Target, a cyclic nucleotide-binding domain-containing protein from Chloroflexota: MSNQVRVFESSTDGENIAAGHVIFSQGDHGDKMYAVQSGEVDILFNGKVVETVGEGGIFGEMAIIDEAPRSAGAVARTDCKIVPVDQKRFLYMVQNTPFFAISVMRVISQRVRKLDRLSYESEQK

Starting antibody Fv, numbered sequentially along each chain: VH: QVQLVQSGAEVKKPGASVKVSCKASGYTFTSYAMHWVRQAPGQGLEWIGKIGTKDDDTHFNQKFEDRATLTVDRSTSTVYMELSSLRSEDTAVYYCAKLYYYEGSYWGQGTTVTVSS VL: DIQMTQSPSSLSASVGDRVTITCRTSGNIKNNLAWYQQKPGKAPKLLIYNAKTLADAVPSRFSGSGSGTDYTLTISSLQPEDFATYYCQHYYNYPFTFGGGTKVEIK

In silico complex, binder last:
Amino acid sequence: MSNQVRVFESSTDGENIAAGHVIFSQGDHGDKMYAVQSGEVDILFNGKVVETVGEGGIFGEMAIIDEAPRSAGAVARTDCKIVPVDQKRFLYMVQNTPFFAISVMRVISQRVRKLDRLSYESEQK
Amino acid sequence: QVQLVQSGAEVKKPGASVKVSCKASGYTFTSYAMHWVRQAPGQGLEWIGKIGTKDDDTHFNQKFEDRATLTVDRSTSTVYMELSSLRSEDTAVYYCAKLYYYEGSYWGQGTTVTVSS
Amino acid sequence: DIQMTQSPSSLSASVGDRVTITCRTSGNIKNNLAWYQQKPGKAPKLLIYNAKTLADAVPSRFSGSGSGTDYTLTISSLQPEDFATYYCQHYYNYPFTFGGGTKVEIK
């Protein structure tokens, strides 16, 4: 799957997250992104689920990229295992596993294309 | 429609074991853990533990860790809670529950377990 | 383990009263808090989750507030069907724990 970041599949520092757990809220300050080892995470904007991120996916990446408050919330839909990635670890991964950067950019690119498609469809109505 | 249907009431003697079943329907069974909660007569709610229905991962209230066993039969969408070495203090209503908010929090009807000589 | 201290343990109120119930936690639970209503002989019913989010089909007279370690359930105008026992519960980490309950009785 082109939207997967597989480098964390074997990570031993995954955190167990109970279903219903609020990982972060929209507007929070944060300094980590997360990779999903197992389970599903809902992404919420203004109280509405806008995406569900599954195994091999990432979320919260904007905290690494633009230092703004969280643009969305993240809540575990199922029991999950997630790997926290701060900026230092992100840069270490880019240095030592360059394809990791491509994998993250693919996820972001797919999200941009999805937003462009939805925006176009809304204007056609 | 989410539905959790539990096995019937049990009367046990001290030292025995009880096994309560909880059959789930109306949702993707393996996407959510099943929780067990009990309530002694006139008392508050007490969380016993949970089991992940996909991976059998368990967590327990320390109070029950040595006596409680949770198992899953995925083919029938059924979770079992077994409590061993029963005491009179274990007399309670036992609930299974899907404790989540997006699709609602759903509880079984409760199973009364009475432990008496 | 996170301890939940719920107060008061009971209260008497009249129809139309504003009722508040508090839940204090021994550690920051980051809004991973639910409020339940329970009537005698029935399973608990979810009222509020994520500290402030009203569950489906729950009347708007119920609201949740607070953050960190201090949380409040408010009933803005008590109705006859609201006489019940109320519980807070955290789901921040395992083990989950419940508050001791607040019994709301007719004055």

All structures and binding outcomes here are computed predictions, not assay results.

## Variant 1: VH Y101I

Benchmarked against the running best, which is still the starting design, the VH Y101I variant ranks far lower for predicted binding. VH Tyr101, in CDR-H3, rests against target Gly20, whereas the isoleucine variant cannot be placed reliably on the target. Isoleucine branches right next to the backbone, and that bulk may be awkward at this point in the loop.

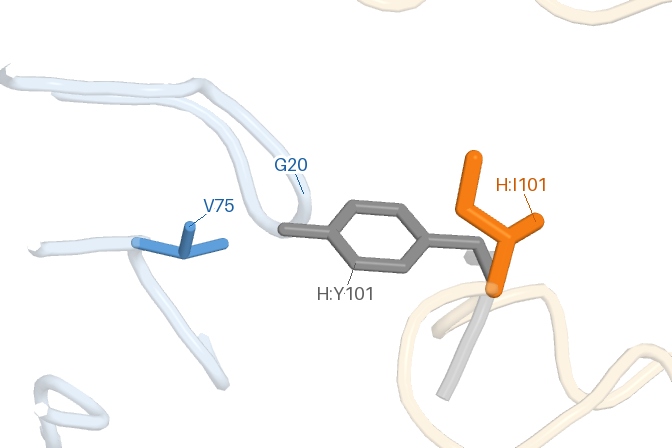
VH Y101I near target Gly20 and Val75, with the old side chain in gray, the new one in orange and the target's residues in blue. These views use one predicted model apiece and draw its polar contacts as dashes; only those that persist from model to model count as bonds in the text.

## Variant 2: VH Y100I

Predicted binding strength for the VH Y100I variant is lower than for the running best. The neighboring CDR-H3 residue, VH Tyr100, lies against target Ala19, and replacing it leaves the binding mode uncertain. Isoleucine is hydrophobic but lacks both the flat ring and the hydroxyl, which suggests that this site needs more than a greasy side chain.

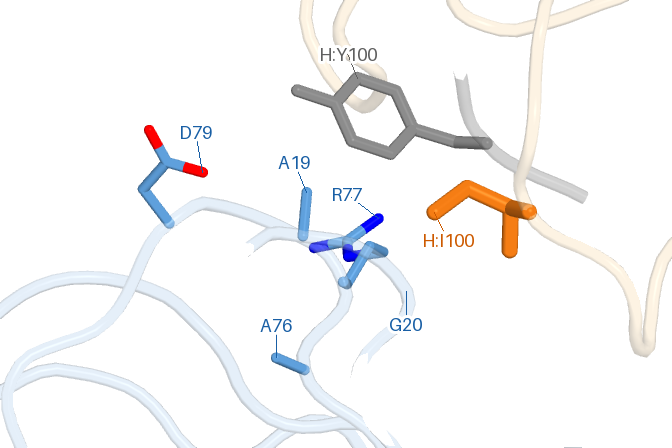
VH Y100I with target Ala19, Gly20, Ala76, Arg77 and Asp79.

## Variant 3: VL F96Y

Under VL F96Y, the interface with the target is predicted to become much weaker. VL Phe96, in CDR-L3, makes a nonpolar contact with target Ala18, and no dependable complex emerges with tyrosine. The only addition is a hydroxyl, so a plausible reading is that the site has no room for it or no hydrogen-bonding partner to offer.

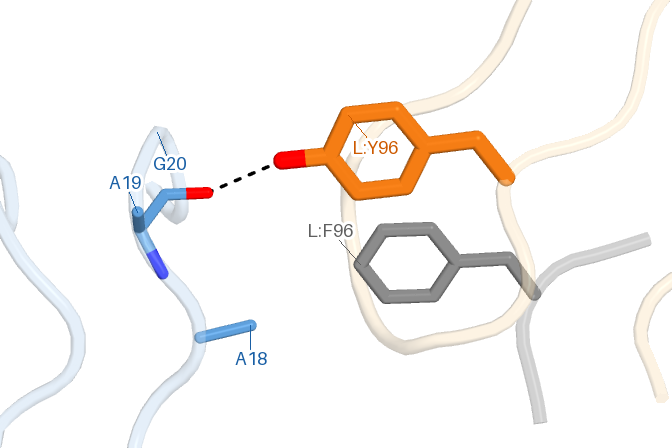
VL F96Y with target Ala18, Ala19 and Gly20.

## Variant 4: VL N32S

Against the running best, the VL N32S variant ranks far higher for predicted binding. VL Asn32, in CDR-L1, sits against target His21 and Val22 and hydrogen-bonds to the Val22 backbone. The shorter serine hydrogen-bonds to His21 instead, and the antibody shifts on the target.

In the new position, VL Lys30 forms a salt bridge with target Glu15, VL Tyr92 hydrogen-bonds to the same glutamate, and VH Tyr102 hydrogen-bonds to the backbone of target Gly47. In exchange, VH Tyr101 draws back from target Gly20, VH Tyr102 leaves target Val75, and VL Tyr92 loses its backbone hydrogen bond to His21. The smaller side chain probably helps by letting the light chain settle where it can engage Glu15. VL N32S is carried forward in the running best.

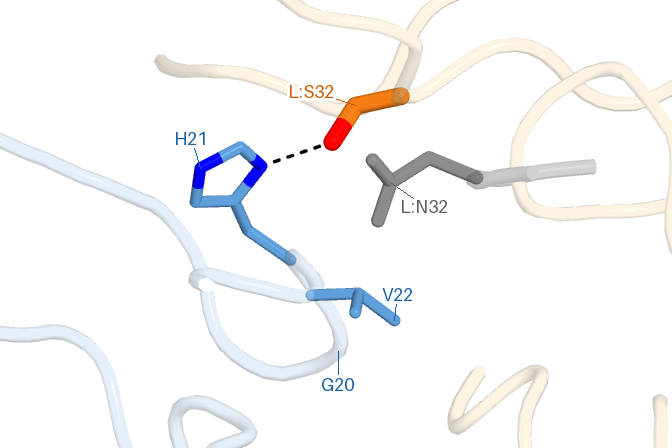
VL N32S with target Gly20, His21 and Val22.

## Variant 5: VL F96I

Binding strength for the VL F96I variant is expected to be far below that of the running best. Isoleucine takes the place of the ring that meets target Ala18, and the model finds no convincing way to seat the antibody. Since tyrosine also fares badly here, the site seems to need phenylalanine's particular combination of flat shape and wholly nonpolar surface.

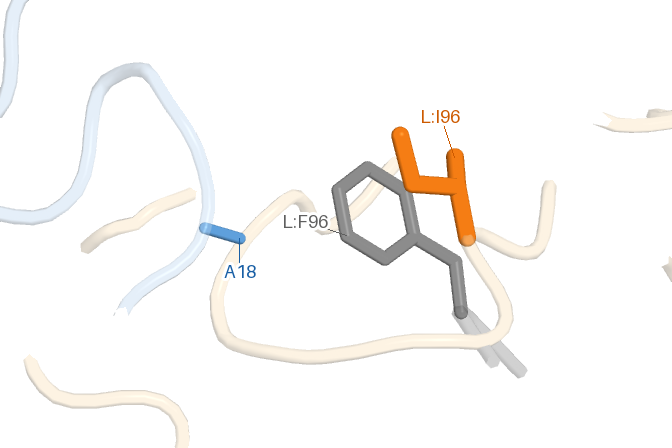
VL F96I beside target Ala18.

## Variant 6: VL N50S

With VL N50S, the modelled interface becomes weaker. VL Asn50, in CDR-L2, leans on target Val22, which serine only grazes. VL Ser32 gains packing against target His21, but VH Tyr32 loses its packing against target Arg77. The same asparagine-to-serine exchange that is favored at VL position 32 appears here to remove useful reach.

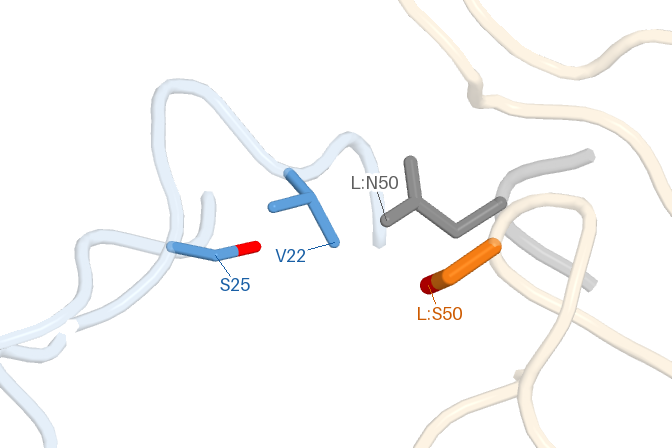
VL N50S with target Val22 and Ser25.

## Variant 7: VL Y91L

Compared with the running best, the VL Y91L variant ranks far lower for predicted binding. VL Tyr91, in CDR-L3, covers target Gly20 and His21, and the leucine variant has no well-defined placement. Glycine leaves the target's backbone exposed, and a broad aromatic ring probably fits that surface and the adjacent histidine better than a branched aliphatic chain does.

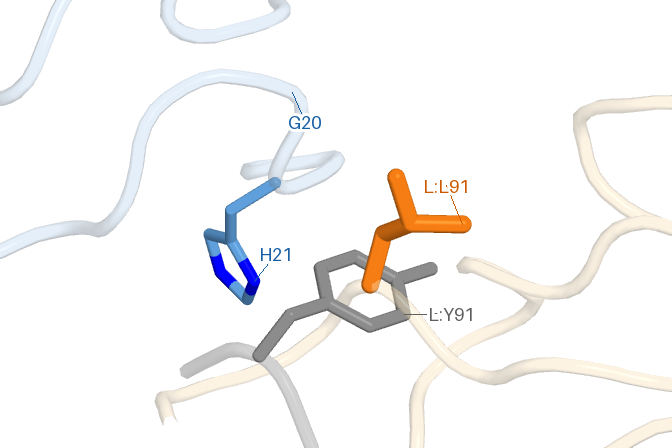
VL Y91L with target Gly20 and His21.

## Variant 8: VH L99I

Computed binding strength for the VH L99I variant falls far short of the running best. Neither leucine nor isoleucine at this CDR-H3 position keeps a consistent contact with the target, so the effect looks indirect.

VH Tyr100 and Tyr102 both gain hydrogen bonds to target Asp42, and Tyr102 returns to target Val75. However, Tyr100 comes away from target Ala19, Tyr102 loses its bond to the target's Gly47 backbone, and VH Tyr32 no longer stacks against target Arg77. Moving the side-chain branch closer to the backbone may reshape the loop, and the new hydrogen bonds evidently do not compensate.

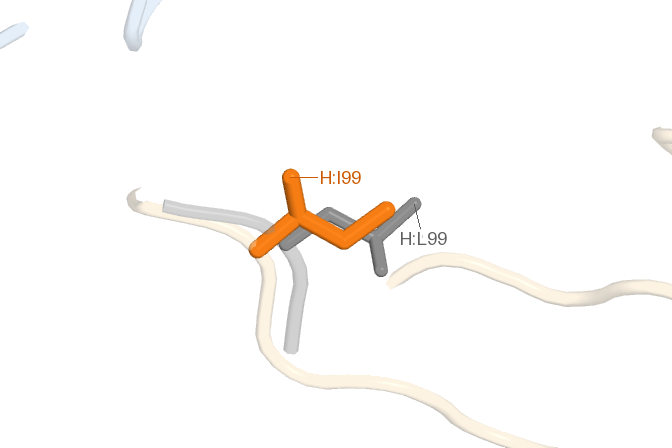
VH L99I, with no target residue close enough to be drawn.

## Variant 9: VL N93I

Under VL N93I, the interface is expected to weaken. VL Asn93, in CDR-L3, only brushes target Asn16 and Ala18, and isoleucine adds just a glancing contact with target Ile17.

The larger changes are in the heavy chain. VH Tyr100 trades its packing against target Ala19 for a hydrogen bond to target Asp42, VH Tyr102 trades its bond to target Gly47 for contact with Val75, and VH Tyr32 loses its packing with target Arg77. This resembles the rearrangement under VH L99I, though the local contacts do not explain why it occurs.

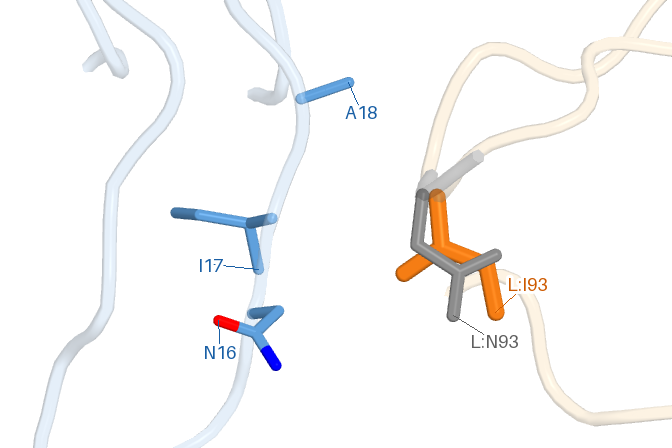
VL N93I with target Asn16, Ile17 and Ala18.

## Variant 10: VH Y32W

Set beside the running best, the VH Y32W variant ranks lower for predicted binding. VH Tyr32, in CDR-H1, both lies against target Arg77 and hydrogen-bonds to it, while tryptophan hardly reaches the arginine. VH Tyr100 and Tyr102 also lose their hydrogen bonds to the target backbone at Ala76 and Gly47, respectively, although Tyr102 gains contact with target Val75. Tryptophan often pairs well with arginine, but here the larger ring seems unable to take up a suitable position.

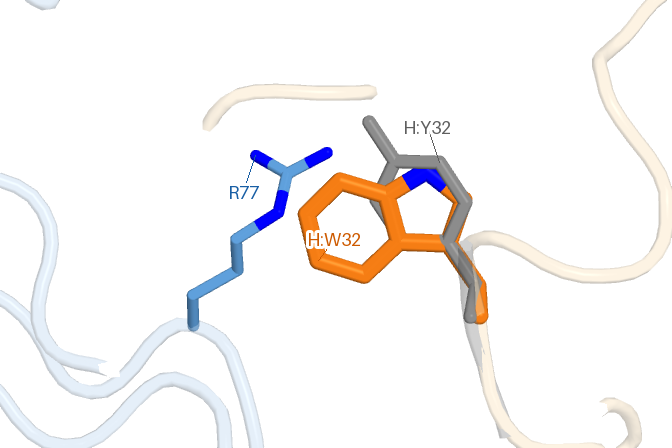
VH Y32W beside target Arg77.

## Variant 11: VH Y100G

Predicted binding strength for the VH Y100G variant is much lower than for the running best. By now VH Tyr100 spans target Ala19, Gly20, Val75 and Arg77 and hydrogen-bonds to the backbone of Ala76, linking two segments of the target that are far apart in sequence. With glycine, the complex is no longer modelled with confidence. Removing the side chain probably breaks that link and may also loosen CDR-H3.

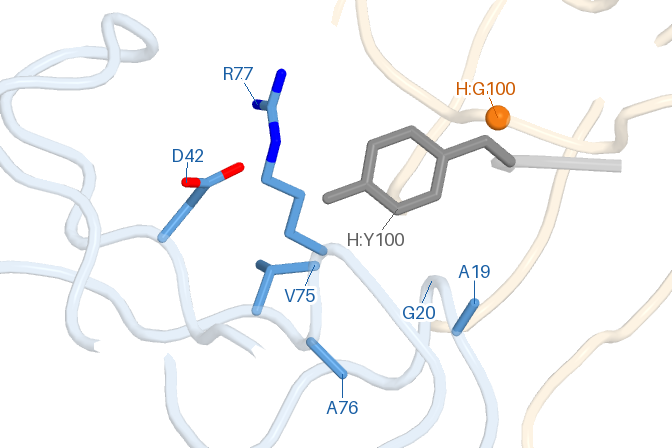
VH Y100G with target Ala19, Gly20, Asp42, Val75, Ala76 and Arg77.

## Variant 12: VH Y102M

Under VH Y102M, the interface with the target is predicted to become stronger. VH Tyr102, in CDR-H3, touches target Leu44 and Gly47 and hydrogen-bonds to the Gly47 backbone. Methionine gives up these contacts and settles against target Val75, while the backbone of VH Ser31 gains a hydrogen bond to target Arg77.

A flexible nonpolar chain plausibly suits the valine surface. Reaching Val75 cannot be the whole explanation, since Tyr102 also does so in several lower-ranked variants, and the added bond to Arg77 may contribute. VH Y102M joins VL N32S in the running best.

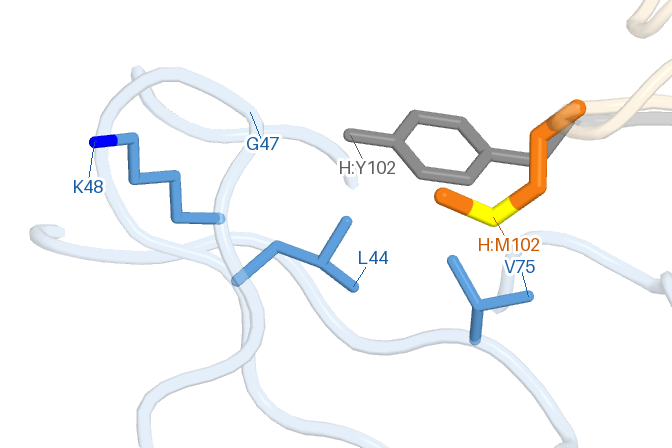
VH Y102M with target Leu44, Gly47, Lys48 and Val75.

## Variant 13: VH Y101L

Benchmarked against the running best, the VH Y101L variant ranks higher for predicted binding. VH Tyr101 now only skims target Ala19 and Gly20, and leucine makes no lasting target contact, so the contacts do not account for the gain.

Leucine may suit the loop better than isoleucine because it branches farther from the backbone, as is also suggested at VH position 99. However, VH Y101I is made in the starting design, where the tyrosine still rests on Gly20, so the two substitutions are not a clean comparison. VH Y101L is carried forward.

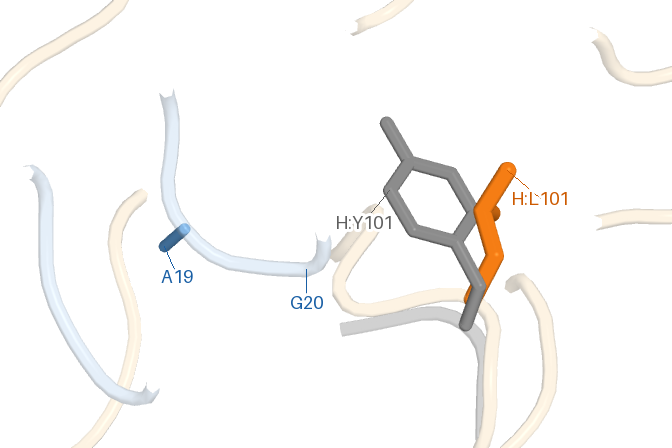
VH Y101L with target Ala19 and Gly20.

## Variant 14: VL Y92N

Binding strength for the VL Y92N variant is computed to be far lower than for the running best. VL Tyr92, in CDR-L3, lies across target Glu15, Ile17 and His21, hydrogen-bonds to Glu15, and forms a backbone-to-backbone hydrogen bond with target Ala18. The asparagine variant yields no trustworthy arrangement of the complex. An amide can still hydrogen-bond, but it probably lacks the length and surface to cover this patch.

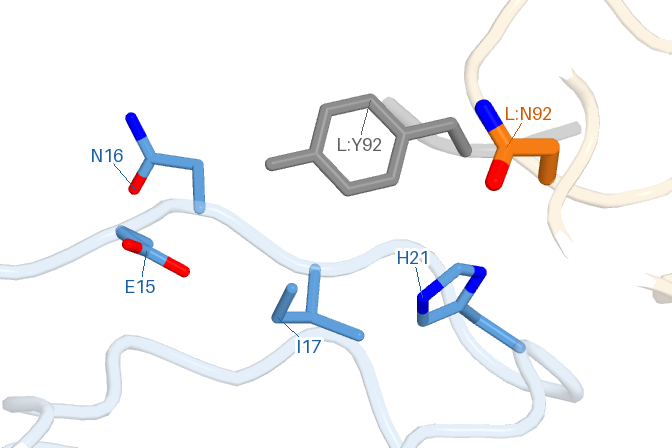
VL Y92N with target Glu15, Asn16, Ile17 and His21.

## Variant 15: VL Y92E

With VL Y92E, the predicted interface becomes far weaker. The tyrosine's contacts with target Glu15, Ile17 and His21 again give way to an unresolved binding mode. A carboxylate near Glu15 could be repelled, but neutral asparagine also does badly, so loss of the tyrosine's ring and reach is the likelier common cause.

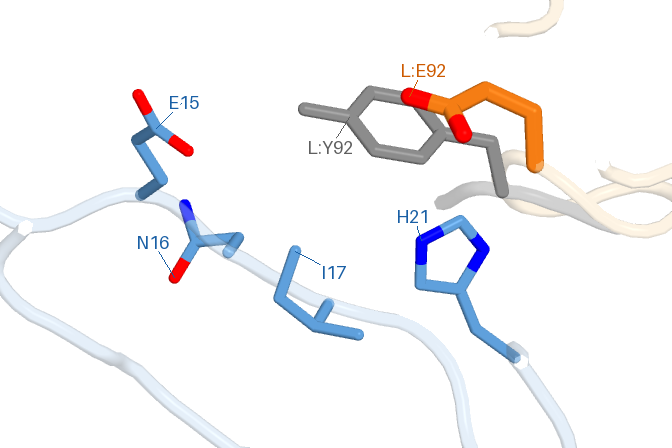
VL Y92E with target Glu15, Asn16, Ile17 and His21.

## Variant 16: VH Y100S

Relative to the running best, the VH Y100S variant ranks far lower for predicted binding. VH Tyr100 contacts target Ala19, Gly20 and Arg77 and keeps its hydrogen bond to the Ala76 backbone, whereas serine leaves the antibody without a reliable position. Serine retains a hydroxyl but holds it close to the main chain. Taken with the isoleucine and glycine variants, this suggests that the site needs tyrosine's full length and aromatic face.

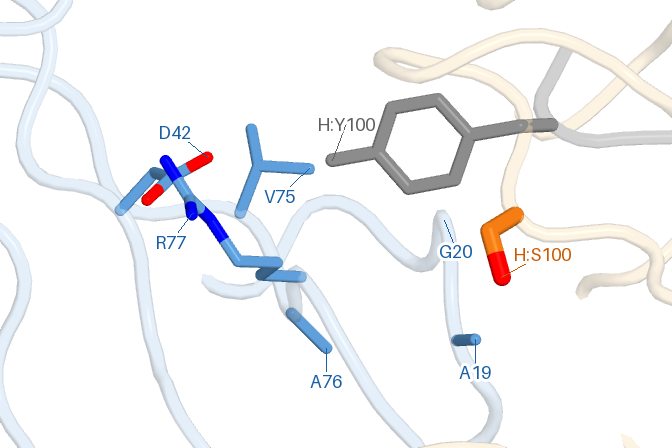
VH Y100S with target Ala19, Gly20, Asp42, Val75, Ala76 and Arg77.

## The resulting design

The best design overall carries VH Y101L/Y102M and VL N32S. It ranks far above the starting design for predicted binding, and its interface is modelled with confidence.

Final sequence: VH: QVQLVQSGAEVKKPGASVKVSCKASGYTFTSYAMHWVRQAPGQGLEWIGKIGTKDDDTHFNQKFEDRATLTVDRSTSTVYMELSSLRSEDTAVYYCAKLYLMEGSYWGQGTTVTVSS VL: DIQMTQSPSSLSASVGDRVTITCRTSGNIKNSLAWYQQKPGKAPKLLIYNAKTLADAVPSRFSGSGSGTDYTLTISSLQPEDFATYYCQHYYNYPFTFGGGTKVEIK

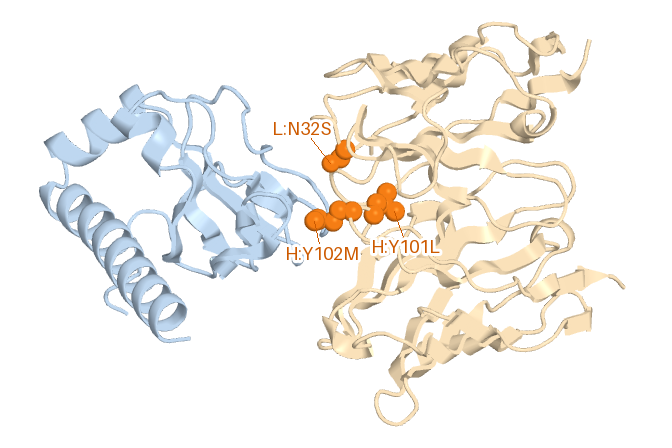
The whole final complex, with the target in pale blue, the antibody in pale orange and the side chains that differ from the start as orange spheres.

## What this target wants from a binder

The predictions favor aromatic coverage of the target's stretch from Glu15 to His21. VL Tyr92 covers Glu15, Ile17 and His21, VL Phe96 meets Ala18, VL Tyr91 covers Gly20 and His21, and VH Tyr100 links Ala19 and Gly20 to Ala76 and Arg77. Every replacement tried at these positions lowers predicted binding.

Around that core, the predictions favor a small polar serine at VL position 32 to bond with target His21, asparagine's reach at VL position 50 for target Val22, and tyrosine at VH position 32 for target Arg77. In CDR-H3 they favor flexible, nonpolar methionine at position 102 against target Val75, and leucine at positions 99 and 101, which seem to act indirectly.

The target's acidic residues are met by complementary partners: VL Lys30 pairs with Glu15, while VH Lys50 and VL Tyr94 engage Asp79. These antibody residues are untested by substitution, as is VH Asp57, whose negative charge sits close to target Asp79 and may be a liability.

The predictions argue against replacing the core rings with small, aliphatic or acidic side chains, adding a hydroxyl at VL position 96, enlarging VH Tyr32 or shortening VL Asn50. They also disfavor isoleucine at VH positions 99 and 101 and VL position 93, so a residue with little target contact should not be assumed free to change.